An antibody Fv against a DUF6455 domain-containing protein

An aspartate on a surface loop, surrounded by positively charged antibody side chains, is the most distinctive residue of this site. The target is a DUF6455 domain-containing protein from Rhodobacterales, possibly a single domain of it. All structures and effects here are predicted, and none is measured.

Target: MGLMRKLSDSADLVNGMSQRLGIDQAARLARDPEGEARRLMQMVSRCAGCLAQGACGDLQARHDQLATCPVYCENKACFDGLTPRI

Starting antibody: VH: QVHLVQSGSELKKPGASVKVSCKASGYTFVIPGYKWVRQAPGQGLEWMGWIRTNTGKPAYAQGFTGRFVFSLDTSVDTAFLEISSLKTEDTGIYYCATGPYSEYFYSPDYSNDREVWGRGTLVTVSS VL: QSVLTQPPSASGTPGQSVNISCSGSSSYFGSKYLYWYQQLPGTAPKLLIYRADKRESGVPDRFSGSKSDTSASLAISGLRSEDEADYYCATRDGNNTIRLFGGGTKLTVL

Predicted starting complex, target first:
Amino acid sequence: MGLMRKLSDSADLVNGMSQRLGIDQAARLARDPEGEARRLMQMVSRCAGCLAQGACGDLQARHDQLATCPVYCENKACFDGLTPRI
Amino acid sequence: QVHLVQSGSELKKPGASVKVSCKASGYTFVIPGYKWVRQAPGQGLEWMGWIRTNTGKPAYAQGFTGRFVFSLDTSVDTAFLEISSLKTEDTGIYYCATGPYSEYFYSPDYSNDREVWGRGTLVTVSS
Amino acid sequence: QSVLTQPPSASGTPGQSVNISCSGSSSYFGSKYLYWYQQLPGTAPKLLIYRADKRESGVPDRFSGSKSDTSASLAISGLRSEDEADYYCATRDGNNTIRLFGGGTKLTVL
């Protein structure tokens, strides 16, 4: 239970949520590497302070795809802005 | 709750094409996408890939990037798998799947919903 | 062809316990994404276990899962004739986007 493990777990949750929401992280990084890297670090920092990481992990294990970010997510506003629309 | 109804079995010759449908019904949620799984006779399960409903963009597992096409008709809540240039080794059962779904995303406490599978569509490719 | 290896068959008698193993490299078992599916004869697969040891909704507690660095096990206690089925372990690929199935184990209840 160290800071490095917490940050790594948080990065995994952010990346896993992005994938399930259909956010094309590779395309975003290719378009704006510096800006997207900064956004991801901010999101990882917010996730590291989240009290519901356990529930998020279970959600991600159960779901391959999600229509929307769960309401308890500290990054919901950011994810909602990034999620592709029909 | 959610049900996936797949089209009936198909008997085809090599070189032909087939289009399997997977219609979703009985749901009150947005379905985020559909997954496809193949099972050859007497063999195990092979994950083929999935298609996301909000973008219509498919993702294919390795080995399924050629003759296999996933598509959608969101007006009738139906996903499709099309296989072109059929080979005898394409014979098998093709399943669609989605979920699980929860009615309550604003709490860590989830509903009892489970992963949903269609009953499968047998495709037989024979000379 | 599968990155996960299962014995092709297993057997037990009603009331017994049985374990079905699943092995692979530590890169797959260091992940939190390990699943077990049941496929009854003539039916679609059904998810039993996710995250190696968590039961899906509606799965009886006589089904349990465990994991080590290179292997996983599905345990079925109080074996019943209706448990006769094919059992698959699965994991996610390196991109964490799709599931990769093991070869399956046919369980016979004698």

Numbering runs sequentially along each chain, without an antibody numbering scheme. The aspartate is target Asp64, which forms salt bridges with heavy-chain Lys35 and light-chain Arg92 and Arg99. Each step mutates the working design, the best so far, and is compared with it.

1. Heavy-chain Ser107, which has no stable target contact, changes to Phe. Light-chain Tyr50 to Asp and Glu56 to Lys replace residues that respectively pack against and form a salt bridge with target Arg62. In the prediction, the set appears to compromise binding severely, and it is dropped. No reliable pose emerges. Lys56 may repel the arginine, though its effect is not isolated.

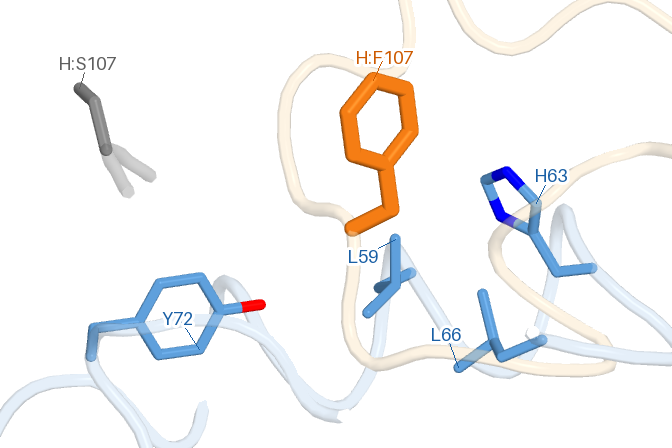
Heavy-chain Ser107 to Phe, overlaid on the earlier pose near target Leu59, His63, Leu66 and Tyr72, with the old side chain gray, the new one orange and target residues blue. In every panel, a dashed line is a polar contact in that particular model; the text goes by what most predictions agree on, which may be fewer bonds.

2. Heavy-chain Thr53, heavy-chain Pro100 and light-chain Tyr33 all become Leu. Thr53 grazes target Ile86, Pro100 packs against target Arg62 and His63 with a backbone hydrogen bond to the latter, and Tyr33 rests on target Ala61. The predicted binding outlook is negative, so the working design stays. Leu33 keeps its contact, but Leu53 has none that lasts and Leu100 only brushes His63. Proline's rigid ring may help shape heavy-chain CDR3.

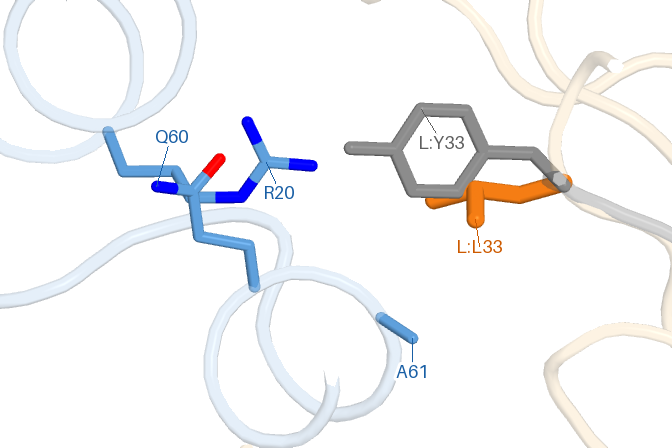
Light-chain Tyr33 to Leu, with target Arg20, Gln60 and Ala61.

3. Heavy-chain Tyr106 to Phe and Tyr110 to Ile alter residues lying against target Val71 and Leu59, respectively. Light-chain Arg92 to Val replaces a partner of target Asp64 that also hydrogen-bonds to the target Gln60 backbone. With these mutations, the modelled complex seems far more loosely bound, and none is kept. The pose is uncertain, but valine cannot form a salt bridge, which may contribute.

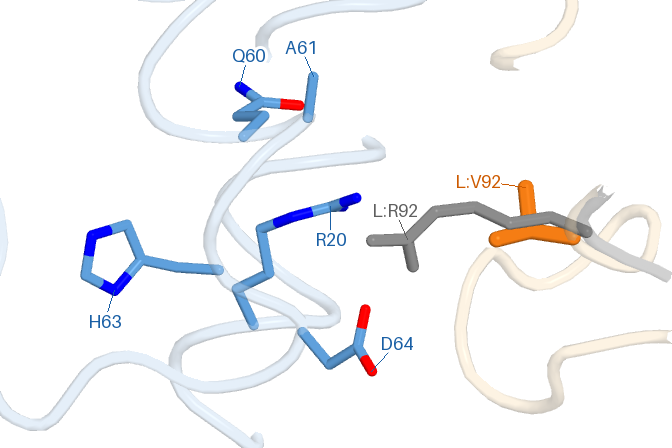
Light-chain Arg92 to Val, with target Arg20, Gln60, Ala61, His63 and Asp64.

4. Heavy-chain Gly33, in faint contact with target Gln65, changes to Leu. The mutation appears to weaken predicted binding and is discarded. Leucine packs against target Asp64 and Gln65, while heavy-chain Val30, Asn54 and Phe105 lose contacts with target Ala67, Ile86 and Leu59, respectively. A bulky, nonpolar group probably fits this polar spot poorly and disturbs the surrounding interface.

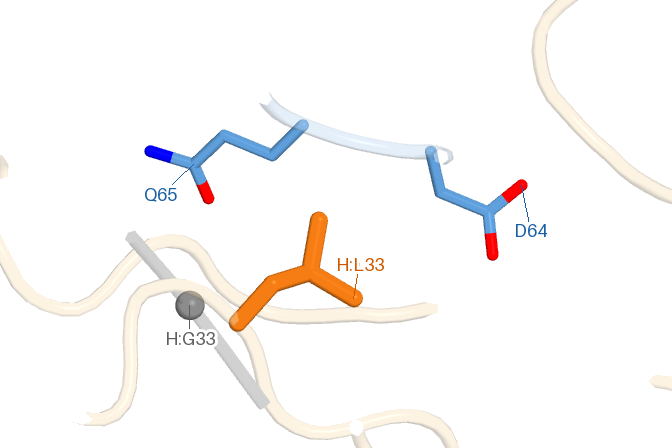
Heavy-chain Gly33 to Leu, with target Asp64 and Gln65.

5. Heavy-chain Arg52 to Ala shortens a side chain that hydrogen-bonds to the backbone of target Arg20, Leu21 and Leu66. Heavy-chain Phe105, lying against target Leu59 and Pro70, becomes Tyr. The computed outlook for binding is unfavorable, and the pair is set aside. Ala52 packs against target Gln65, and Tyr105 holds no stable contact. Alanine lacks the reach and donor groups to engage backbone carbonyls, a plausible part of the cost.

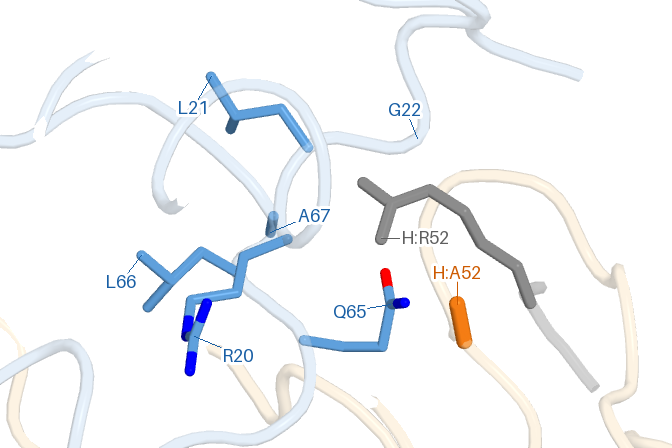
Heavy-chain Arg52 to Ala, with target Arg20, Leu21, Gly22, Gln65, Leu66 and Ala67.

6. Heavy-chain Tyr106 to His and light-chain Tyr50 to Lys replace rings that rest on target Val71 and Arg62, respectively. The predicted complex seems much more loosely bound, and the working design stands. There is no dependable pose to inspect. Lys50 would bring a positive charge close to Arg62, so repulsion is one candidate cause.

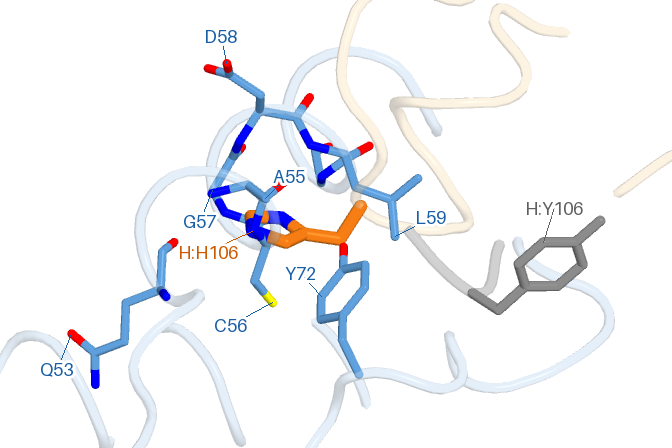
Heavy-chain Tyr106 to His, overlaid on the earlier pose near target Ala55, Asp58, Leu59 and Tyr72.

7. Light-chain Tyr35 to Phe removes a hydroxyl that hydrogen-bonds to the target Ala61 backbone, while light-chain Tyr50 to Ser removes the ring against target Arg62. Together they appear to reduce predicted binding and are not retained. Both new residues only skim their partners. The lost hydrogen bond, the lost packing or both could be responsible.

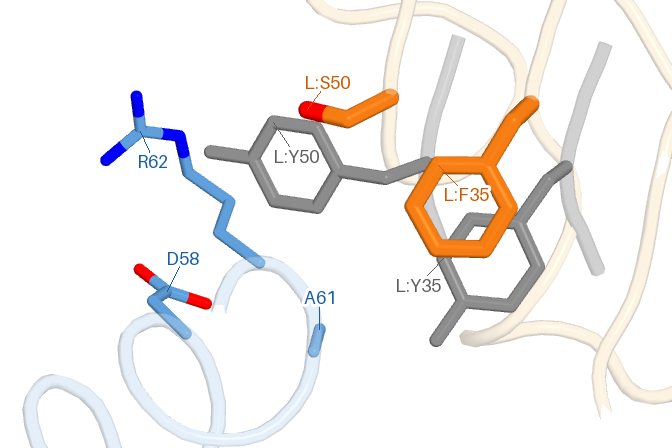
Light-chain Tyr35 to Phe and Tyr50 to Ser, with target Asp58, Ala61 and Arg62.

8. Heavy-chain Arg52, the donor to the target backbone, changes to Val, and heavy-chain Pro108, without a lasting target contact, changes to Phe. The predicted binding outlook is strongly negative, and both are dropped. The model finds no trustworthy pose. Valine, like alanine, cannot supply arginine's hydrogen bonds, and replacing the proline may also reshape its loop.

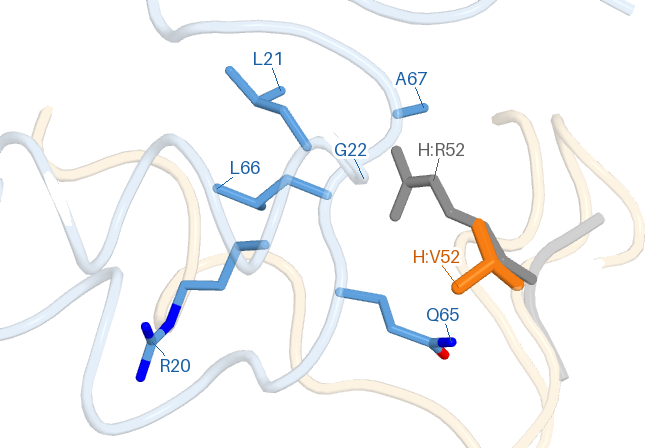
Heavy-chain Arg52 to Val, overlaid on the earlier pose near target Arg20, Leu21, Gly22 and Leu66.

9. Light-chain Thr97, which packs against target Gln19, changes to Ser. With this mutation, the modelled complex seems more tightly bound, and the variant becomes the working design. Serine lightly touches target Asp64, and heavy-chain Phe105 loses its packing against target Leu59 and Pro70. These contacts do not explain the gain, though shedding a methyl group may let the light-chain loop settle more easily.

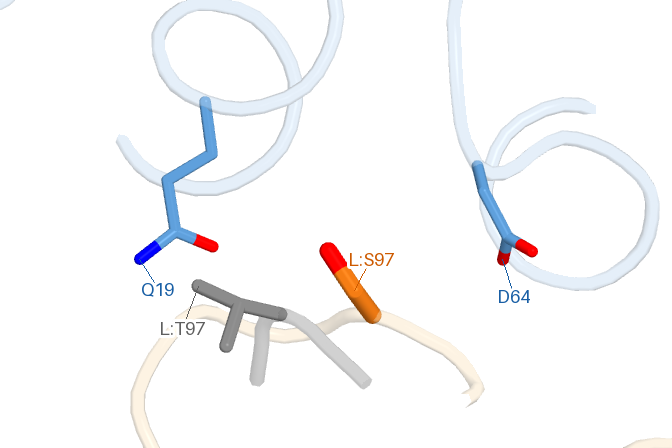
Light-chain Thr97 to Ser, with target Gln19 and Asp64.

10. Heavy-chain Tyr34 to Ser and Trp50 to His both concern target Gln65, which the tyrosine grazes and the tryptophan packs against. The pair appears to compromise predicted binding and is not carried forward. Ser34 gains a hydrogen bond to Gln65, but His50 scarcely reaches it. The pose shifts, and heavy-chain Pro32 loses its packing along target Gln65 to Ala67. The large rings may help seat the antibody on this loop.

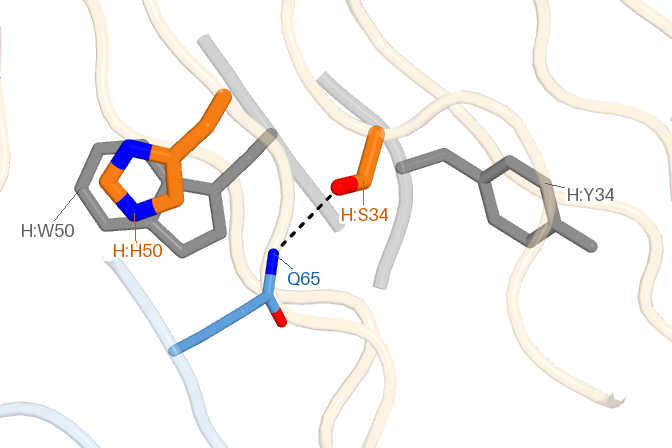
Heavy-chain Tyr34 to Ser and Trp50 to His, with target Gln65.

11. Heavy-chain Asn54, hydrogen-bonded to the backbone of target Ala67 and Ile86, changes to Lys. Heavy-chain Pro100, now just brushing target His63, changes to His. The computed binding outlook is negative, leaving the working design as it is. His100 remains marginal, Lys54 makes only glancing contacts, and heavy-chain Thr55 loses its packing against target Pro84. The compact asparagine probably suits the target's tail better than a long lysine does.

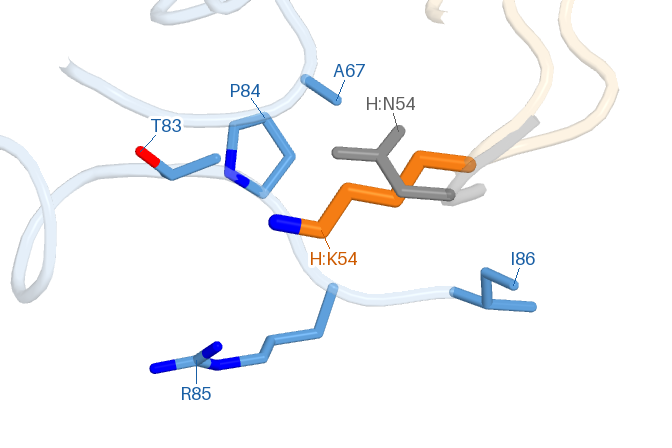
Heavy-chain Asn54 to Lys, with target Ala67, Thr83, Pro84, Arg85 and Ile86.

12. The heavy-chain mutations are Gly33 to Ser, Phe105 to Tyr and Tyr106 to Lys. The old residues make only faint contacts: Gly33 with target Gln65, Phe105 with target Tyr72, and Tyr106 with target Ala55 and Tyr72. The predicted complex seems more tightly bound, and all three enter the working design. Ser33 packs against Gln65 and hydrogen-bonds to it, while Tyr105 and Lys106 have no stable target contact. A small hydroxyl group plausibly fits where leucine does not, although the gain belongs to the set.

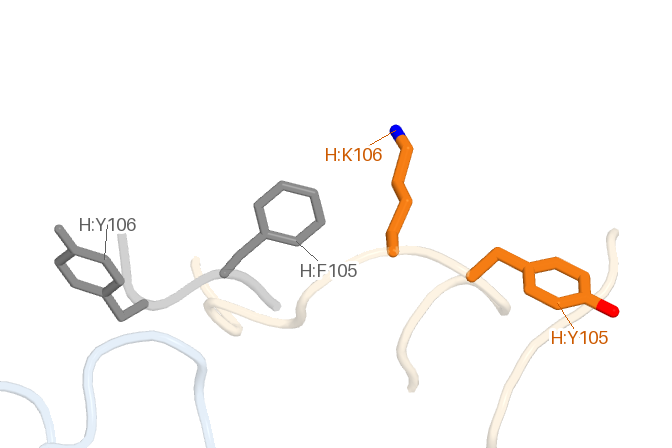
Heavy-chain Phe105 to Tyr and Tyr106 to Lys, with the old antibody overlaid on the new pose and no target residue near enough to draw.

13. Heavy-chain Trp50, packed against target Gln65, changes to Tyr, and heavy-chain Gly99, grazing target His63, changes to Thr. The pair appears to boost predicted binding and is carried forward. Tyr50 preserves the packing, and Thr99 now lies against His63. Light-chain Ser97 gains a backbone hydrogen bond to Gln65, and light-chain Tyr50 hydrogen-bonds to target Asp58 as light-chain Arg51 loses its salt bridge there. Threonine may fill a small gap while tyrosine keeps a broad ring against the glutamine.

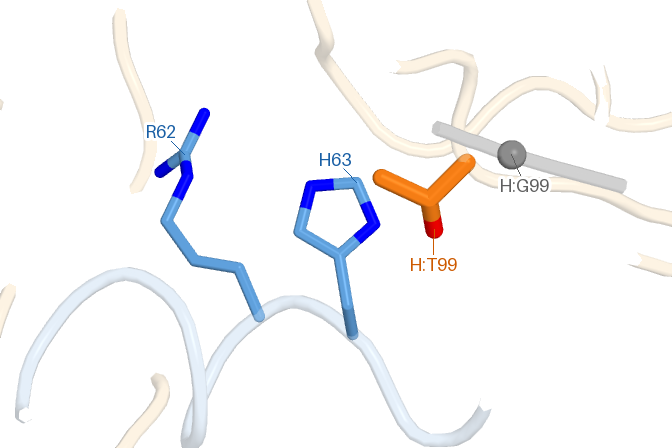
Heavy-chain Gly99 to Thr, with target Arg62 and His63.

14. Heavy-chain Asp113 to Asn neutralizes a residue that forms a salt bridge with target Arg62 and a hydrogen bond with target His63. Light-chain Tyr33, resting on target Ala61, also becomes Asn. The predicted binding outlook is about neutral, so the working design is retained. Asn113 makes a backbone hydrogen bond to Arg62, and Asn33 has no lasting contact. New packing and hydrogen bonding between light-chain Lys32 and target Gln60 may offset the losses.

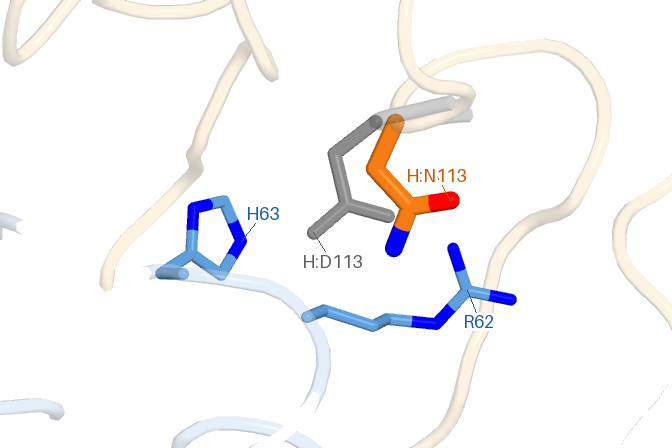
Heavy-chain Asp113 to Asn, with target Arg62 and His63.

15. Heavy-chain Arg52, now hydrogen-bonded to the backbone of target Gln19 and Arg20, changes to Glu. Light-chain Arg92, which engages target Asp64 and Gln19 but lies near the like charge of Arg20, changes to Tyr. The modelled complex seems far more loosely bound, and neither mutation is kept. Tyr92 hydrogen-bonds to Arg20 but gives up the salt bridge, and Glu52 only packs against target Gln65. Removing positive charge and hydrogen-bond donors probably costs more than relieving the repulsion gains.

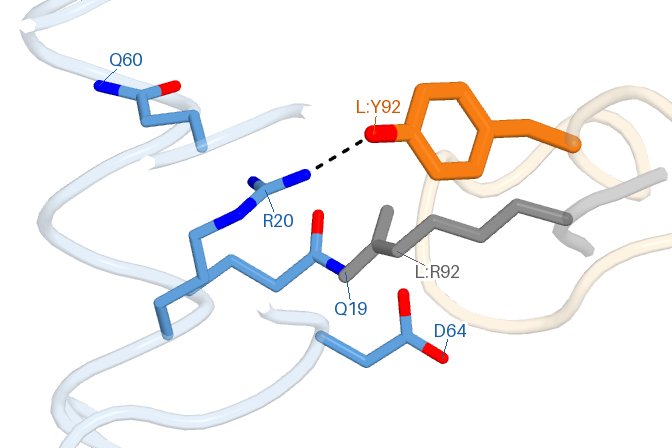
Light-chain Arg92 to Tyr, with target Gln19, Arg20, Gln60 and Asp64.

The best design is that of step 13, with a confidently modelled interface and far better predicted binding than the start. It carries light-chain Ser97 and heavy-chain Ser33, Tyr50, Thr99, Tyr105 and Lys106.

Final antibody: VH: QVHLVQSGSELKKPGASVKVSCKASGYTFVIPSYKWVRQAPGQGLEWMGYIRTNTGKPAYAQGFTGRFVFSLDTSVDTAFLEISSLKTEDTGIYYCATTPYSEYYKSPDYSNDREVWGRGTLVTVSS VL: QSVLTQPPSASGTPGQSVNISCSGSSSYFGSKYLYWYQQLPGTAPKLLIYRADKRESGVPDRFSGSKSDTSASLAISGLRSEDEADYYCATRDGNNSIRLFGGGTKLTVL

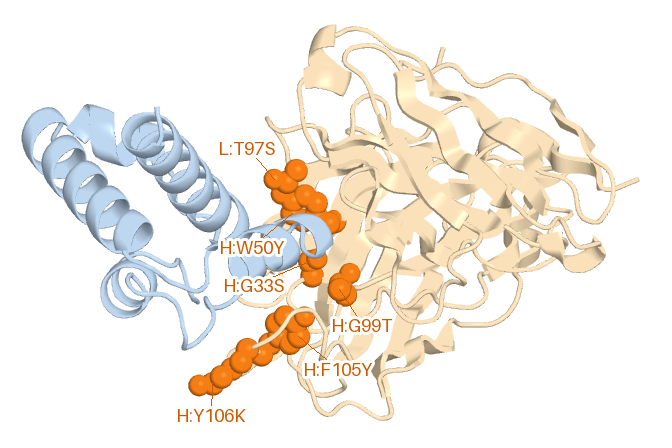
The final complex, with the target pale blue, the antibody pale orange and the side chains that differ from the start as orange spheres.

The predictions favor an interface centered on target Ala61 to Gln65. Target Asp64 takes positive partners at heavy-chain 35 and light-chain 92 and 99. Target Gln65 suits a small hydroxyl at heavy-chain 33 and a broad aromatic ring at heavy-chain 50, while target His63 accommodates threonine at heavy-chain 99. Target Ala61 and Arg62 are served by light-chain Tyr35, Tyr50 and Glu56. At the edges, heavy-chain Arg52 donates hydrogen bonds to the target backbone, heavy-chain Asn54 holds the tail, and serine is preferred to threonine at light-chain 97.

The predictions argue against leucine at heavy-chain 33 and, less directly because the mutations come in groups, against placing lysine near target Arg62 or replacing heavy-chain Arg52, light-chain Arg92 or light-chain Tyr50.